# Reading a nanobody interface on a Flavobacteriaceae RNA-binding protein

The surface covered here is a mostly helical patch on an RNA-binding protein from a Flavobacteriaceae bacterium, where hydrophobic side chains lie among asparagines and glutamates. The binder is a nanobody that reaches it through its CDR2 and CDR3 loops. All structures are computer models, and the effects on binding are predicted from them rather than measured.

Target sequence: MTKNYKIKKVSSVIKDIINQEQLIDGINNIKVINSWKKIVGKNIISYTTNMKFINGNLHIKLKSAPLRNELNFNKQNLLNEINEDLKEKIVKKIIFN

Starting nanobody: QVQLVESGGGLVQAGGSLRLSCAASGRTISSENSGWFRQAPGKEREFVAVVFGLTGGTDYAHSVKGRFTISRDNAKNTVYLQMNSLKPEDTAVYYCAVDTNKLQILEFDYWGQGTQVTVSS

Structure prediction before any mutation:
Amino acid sequence: MTKNYKIKKVSSVIKDIINQEQLIDGINNIKVINSWKKIVGKNIISYTTNMKFINGNLHIKLKSAPLRNELNFNKQNLLNEINEDLKEKIVKKIIFN
Amino acid sequence: QVQLVESGGGLVQAGGSLRLSCAASGRTISSENSGWFRQAPGKEREFVAVVFGLTGGTDYAHSVKGRFTISRDNAKNTVYLQMNSLKPEDTAVYYCAVDTNKLQILEFDYWGQGTQVTVSS
Repeated sequence: MTKNYKIKKVSSVIKDIINQEQLIDGINNIKVINSWKKIVGKNIISYTTNMKFINGNLHIKLKSAPLRNELNFNKQNLLNEINEDLKEKIVKKIIFN
Repeated sequence: QVQLVESGGGLVQAGGSLRLSCAASGRTISSENSGWFRQAPGKEREFVAVVFGLTGGTDYAHSVKGRFTISRDNAKNTVYLQMNSLKPEDTAVYYCAVDTNKLQILEFDYWGQGTQVTVSS
């Protein structure tokens, strides 16, 4: 058996790394969104028009400006609670639109 | 841990005004979310107004916006609902509520007994 039989091409290794990172990002997206829903409860979810988790940033769009301002004032506490629920520092920022 | 007592309800003519008061005891509510809800006979309890604890911002149900004003007097530990341009459709029992949750806000955990508001045509 030769060494060449067990060695992948460099392009194949790069593709495998990219696919693994995309899967991890997809899993983290689901975890983060589910943790957010658990932490803030049903009433805040009913005011939410959009949620995205991209590059460590949790984007929350709300249909009430006064509610958005209240949550934004408390954003560091919300961030800490989400990452504690996840048992890992996955969320870097919460951004309210 | 918080007791809430509403007052100021009564009978009023359409187009008139009432001011509801909600006196809180047992705990200072100055940093808590406070709100008003109402329930007409045969209907589910519905949101009317909220004043937020951290920012002091307010929000209203569409049906009362421009006519009702929620406010808070921290020195008196009291929340008010000023109701202007009252309509027969505003007839209900009005409840004061306080939300002491820090994360799941708008999930009100303390409620008053209610005060009747009746608007005649």

Numbering runs sequentially along each chain, with no antibody scheme applied. Each step makes substitutions in the working design, meaning the best binder so far, and is compared with it.

## Step 1: K102S and L106R

Together, K102S and L106R make the predicted binding far worse. In CDR3, Leu106 lies against the target's Tyr47 and Leu67 and forms a backbone hydrogen bond to Asn43. Arginine gives these up for a salt bridge with target Glu81, while Ser102 loses the backbone bond to target Asn74. The charge pair probably cannot repay the lost packing, though either substitution could contribute.

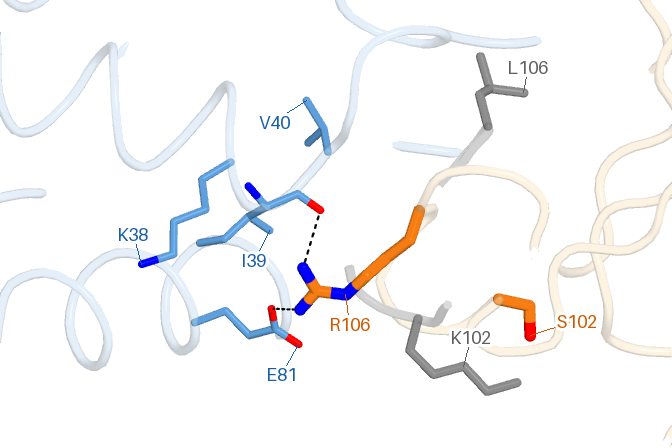
L106R and K102S near target Lys38, Ile39, Val40 and Glu81, with the old binder overlaid on the new pose, old side chains gray, new ones orange and target residues blue. In every panel, a dashed line is a polar contact in that particular model; only those that persist from model to model count as bonds in the text.

## Step 2: L54R and Q104H

With L54R and Q104H in place, predicted binding is weaker than for the working design. In CDR2, Arg54 keeps leucine's contacts with target Glu70, Phe73 and Asn74. In CDR3, His104 still bonds to the target's Lys38 backbone but leaves Val40 and Gly41. The binder's Ile105 and Leu106 also lose target Leu67, suggesting a less snug loop.

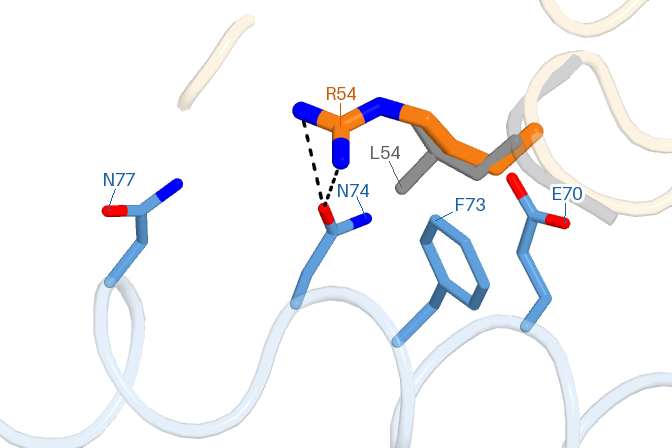
L54R beside target Glu70, Phe73, Asn74 and Asn77.

## Step 3: F52M and L106I

Next come F52M and L106I, and the result is predicted to be a far looser binder. Phe52 in CDR2 covers target Pro66, Leu67 and Glu70, and Leu106 shares Leu67 with it. The variant has no reliable pose. Both replacements are hydrophobic, so shape may matter at one or both sites.

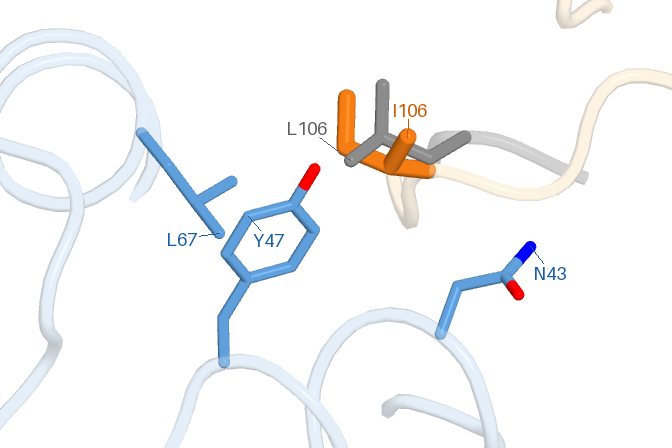
L106I with target Asn43, Tyr47 and Leu67.

## Step 4: Q104K

When Q104K is modeled, the stability of the complex is essentially unaffected. Lysine loses glutamine's hydrogen bond to the target's Lys38 backbone but lies along Ile39, Val40 and Gly41. Its long aliphatic stem may make up the difference. The starting nanobody remains the working design.

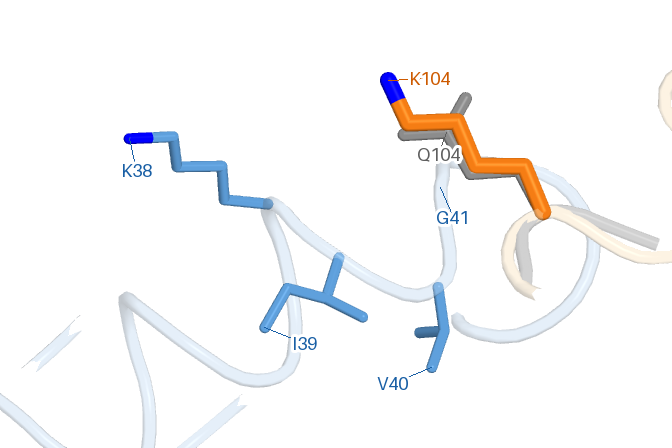
Q104K with target Lys38, Ile39, Val40 and Gly41.

## Step 5: L103V

L103V makes the nanobody bind better in the prediction. Like leucine, valine at this CDR3 position touches target Ile39 and Glu81, so the contacts do not explain the gain. A shorter, branched side chain may simply sit more comfortably. L103V is carried forward.

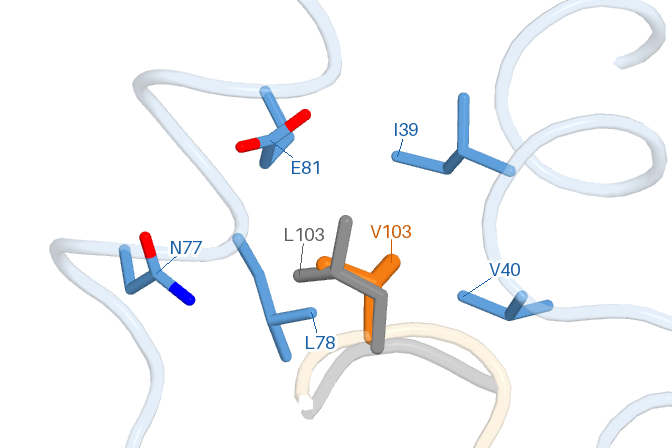
L103V among target Ile39, Val40, Asn77, Leu78 and Glu81.

## Step 6: G56D and V103T

With G56D and V103T, binding is expected to be weaker. Thr103 bonds to the target's Ile39 backbone and touches Leu78, but leaves Glu81. In CDR2, Gly56 only grazes target Glu70, and Asp56 finds no lasting partner. An acid near that glutamate could be costly, as could a hydroxyl among hydrophobic neighbors.

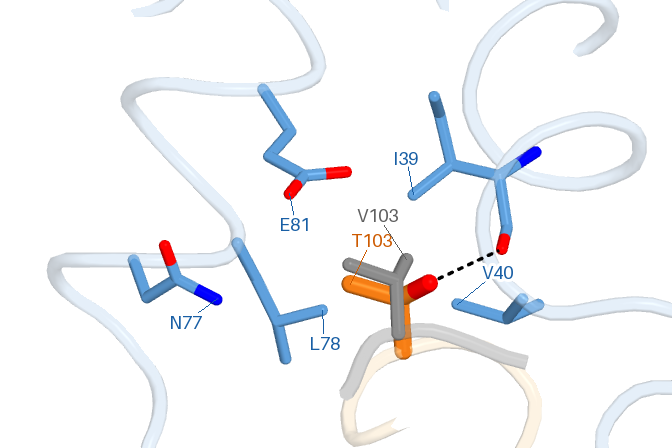
V103T among target Ile39, Val40, Asn77, Leu78 and Glu81.

## Step 7: F52L and Q104K

The pair under evaluation is F52L and Q104K, which gives a looser binder in the model. Leu52 holds target Pro66 and Glu70 but no longer reaches Leu67. Lys104 loses target Lys38 and Gly41. Since Q104K was neutral on the starting design, losing the aromatic ring is the likelier cause, though it is not isolated.

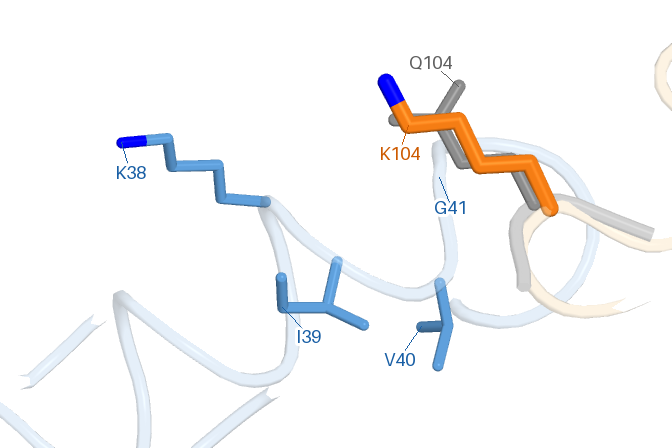
Q104K alongside target Lys38, Ile39, Val40 and Gly41.

## Step 8: T55E

Modeling T55E strongly destabilizes the complex. Thr55 in CDR2 hydrogen-bonds to target Glu70 through both backbone and side chain, and rests against Phe73. The glutamate variant yields no trustworthy pose. It removes the hydroxyl and brings a negative charge toward Glu70, which plausibly turns attraction into repulsion.

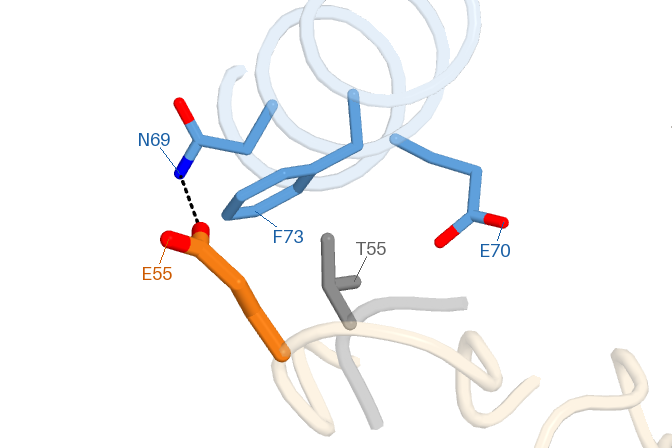
T55E near target Asn69, Glu70 and Phe73.

## Step 9: D59S

D59S makes predicted binding far worse. Asp59 in CDR2 hydrogen-bonds to target Ser64 and touches Pro66, whereas serine keeps no stable contact. The binder's Leu106 also comes away from target Tyr47 and Leu67, so the aspartate may help position more than its own loop.

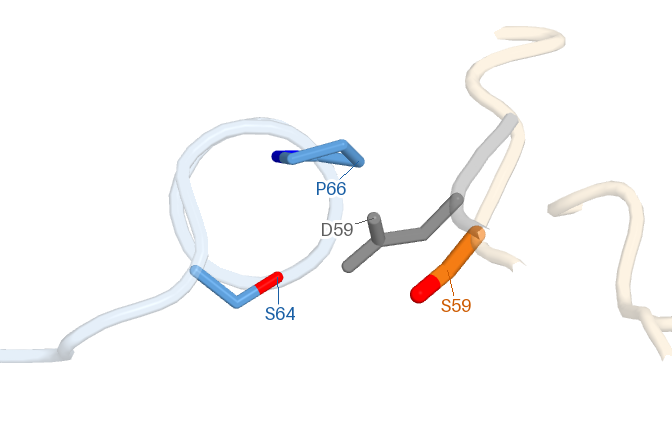
D59S beside target Ser64 and Pro66.

## Step 10: F52H and I105V

With F52H and I105V in place, computed binding is far weaker. Ile105 in CDR3 sits against the target's hydrophobic Ile44, Leu67 and Leu71. Valine is shorter, and histidine is more polar than phenylalanine, so both could weaken the packing around Leu67. No dependable pose emerges to confirm this.

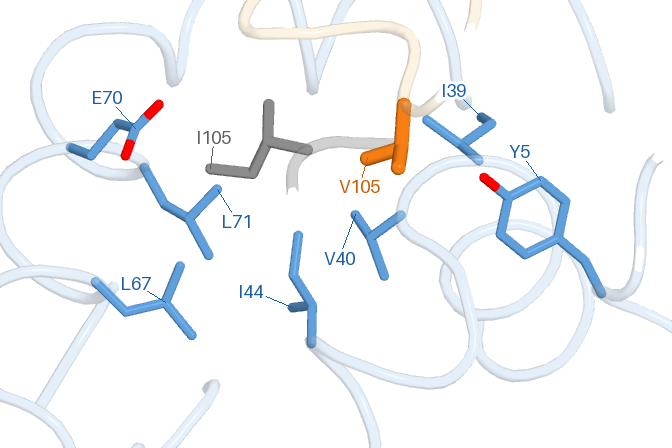
I105V with target Tyr5, Ile39, Val40, Ile44, Leu67, Glu70 and Leu71.

## Step 11: D99S and N101H

Here the substitutions are D99S and N101H, and the binder is predicted to be tighter. Neither CDR3 position holds a steady target contact before or after, but their neighbors shift. Val103 gains target Asn77, Ile105 gains Glu70 and Leu106 packs against Asn43, while some contacts with target Ile39, Gly41 and Ile44 disappear. The benefit may come indirectly, through loop shape or the removal of a negative charge. Both substitutions join the working design.

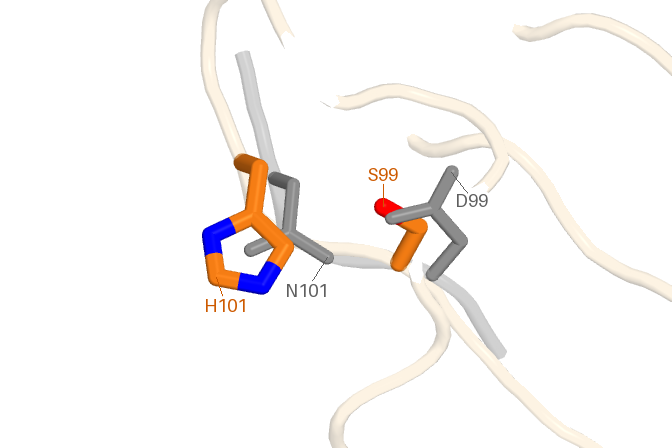
D99S and N101H, with no target residue close enough to be drawn.

## Step 12: Q104K

When Q104K is modeled on this updated design, the complex is about as stable as before. Lysine again drops the bond to target Lys38 and keeps Ile39 and Val40, while the binder's Val103 regains Ile39. That hydrogen bond looks dispensable, but the substitution is not kept here.

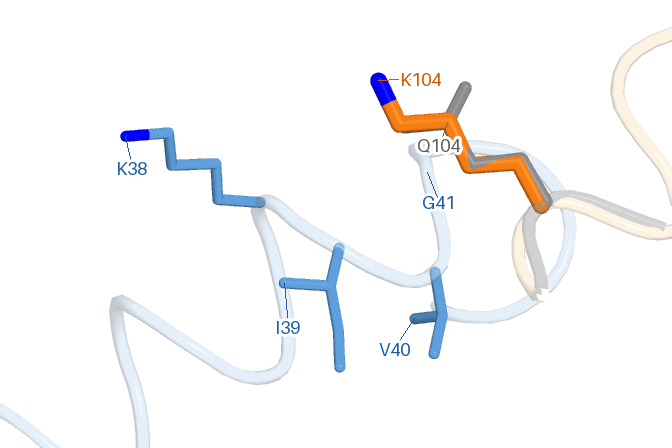
Q104K next to target Lys38, Ile39, Val40 and Gly41.

## Step 13: D59Y and I105L

D59Y and I105L together make the binder far worse in the prediction. Tyr59 touches target Tyr47 and Ser64 but lacks aspartate's hydrogen bond and its Pro66 contact. Leu105 keeps target Leu71 and loses Glu70. The result echoes D59S, although the change in branching at position 105 may also contribute.

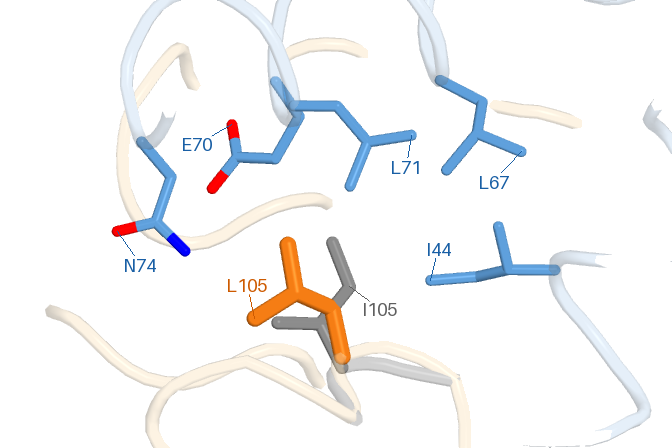
I105L among target Ile44, Leu67, Glu70, Leu71 and Asn74.

## Step 14: K102T and Q104L

With K102T and Q104L, modeled binding is weaker. Thr102 preserves the backbone bond to target Asn74 and adds Asn77, while Leu104 keeps Ile39 and Val40 but loses Lys38. Lysine loses that same bond without penalty, so the cause may lie further along CDR3, where Ile105 leaves target Glu70 and Glu107 loses its bond to the target's Asn43 backbone.

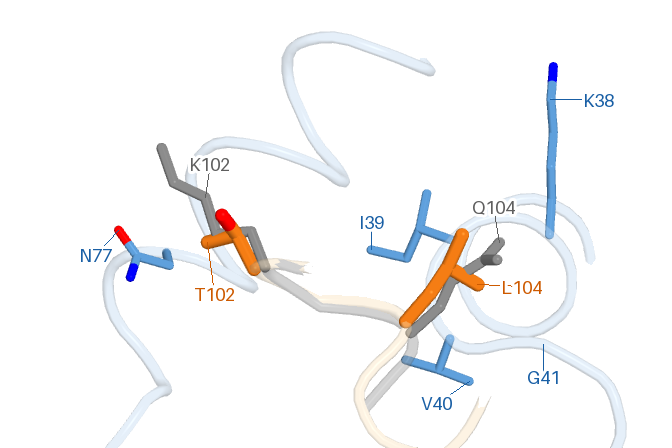
Q104L and K102T with target Lys38, Ile39, Val40, Gly41 and Asn77.

## Step 15: F52H and G53L

This step evaluates F52H and G53L, and the predicted result is a far looser binder. No convincing pose is found. Histidine may cover target Pro66 and Leu67 poorly. Gly53 only brushes target Glu70, but a leucine there could crowd the interface or restrict the CDR2 backbone.

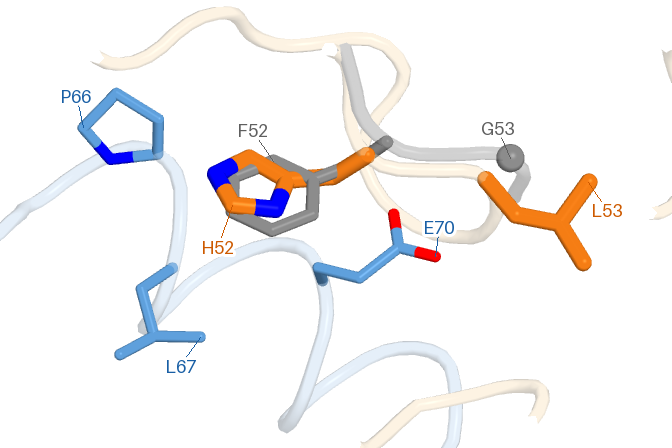
F52H and G53L, overlaid on the earlier design's pose, near target Pro66, Leu67 and Glu70.

## Step 16: F52Y and T55D

When F52Y and T55D are modeled, the complex is destabilized. Tyr52 retains phenylalanine's partners. Asp55 abandons target Glu70 and Phe73 to bond with Asn69, and contacts rearrange in both loops. As with T55E, an acid seems ill suited to facing Glu70, though tyrosine's share is unknown.

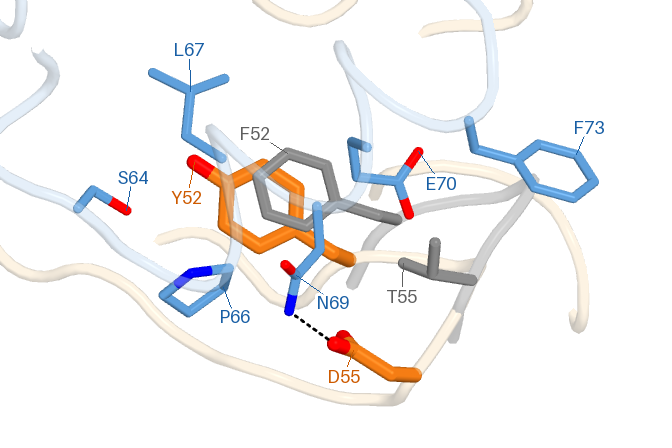
F52Y and T55D with target Ser64, Pro66, Leu67, Asn69, Glu70 and Phe73.

## Step 17: V103A

V103A makes no real difference to predicted binding. Alanine trades valine's contacts with target Asn77, Leu78 and Glu81 for Ile39, while the binder's Gln104 and Ile105 regain target Gly41 and Leu67. Bulk appears unnecessary here, perhaps because the loop resettles. Valine stays.

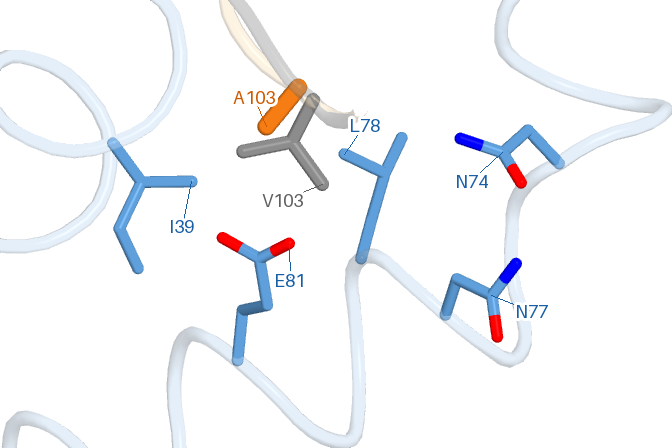
V103A with target Ile39, Asn74, Asn77, Leu78 and Glu81.

## Step 18: N33T and Q104K

With N33T and Q104K in place, predicted binding is stronger. In CDR1, Thr33 only skims target Glu70, as asparagine does. Lys104 loses the bond to target Lys38 and keeps Ile39 and Val40, and Val103 regains Ile39. Q104K alone was neutral on this same design, so N33T appears to help, by itself or together with the lysine. The contacts do not show how. Both are kept.

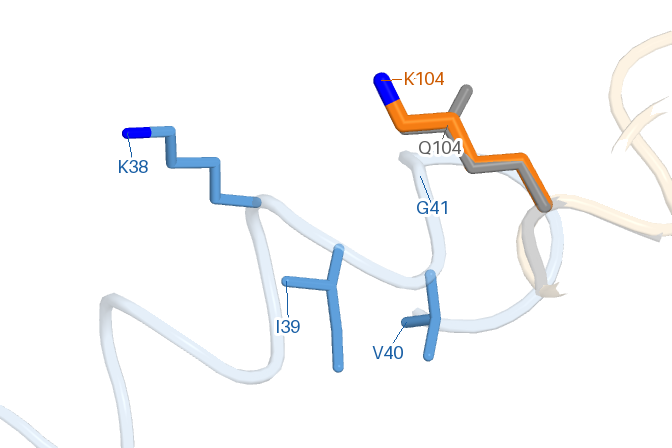
Q104K against target Lys38, Ile39, Val40 and Gly41.

## The resulting design

The best design overall carries N33T, D99S, N101H, L103V and Q104K. It has a confidently modeled interface and is predicted to bind far better than the starting nanobody.

Final nanobody: QVQLVESGGGLVQAGGSLRLSCAASGRTISSETSGWFRQAPGKEREFVAVVFGLTGGTDYAHSVKGRFTISRDNAKNTVYLQMNSLKPEDTAVYYCAVSTHKVKILEFDYWGQGTQVTVSS

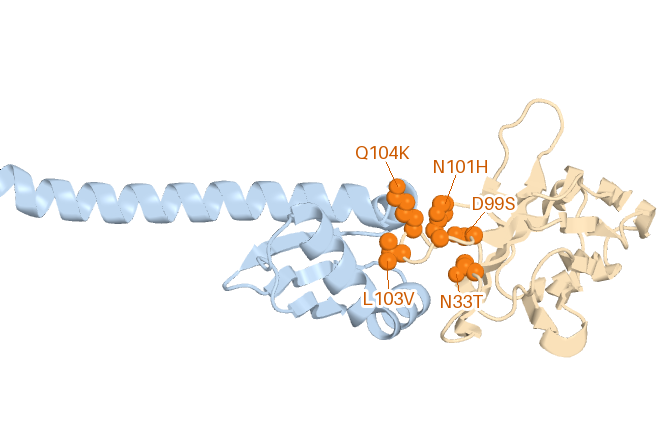
The whole final complex, with the target pale blue, the binder pale orange and the side chains that differ from the start as orange spheres.

## What this target wants

In CDR2, the predictions favor a small hydroxyl-bearing Thr55 facing target Glu70, and Asp59 bonded to target Ser64. Single substitutions give these positions the clearest support. They also favor hydrophobic cover: Phe52 over target Pro66 and Leu67, Leu54 against Phe73, Ile105 against Leu71, and Leu106 against Tyr47 and Leu67. These were only changed in pairs, so their individual importance is less certain.

In CDR3, the favored designs keep Lys102's backbone bond to target Asn74 and Glu107's bonds around target Asn43. Position 103 suits a small nonpolar residue, valine or alanine, and position 104 accepts glutamine or lysine. Ser99 with His101, and Thr33 with Lys104, suggest that residues with little target contact are worth varying.

The predictions argue against acids near target Glu70, against giving up Asp59's hydrogen bond, and against reshaping the hydrophobic residues around target Leu67, even for seemingly conservative replacements or a new salt bridge.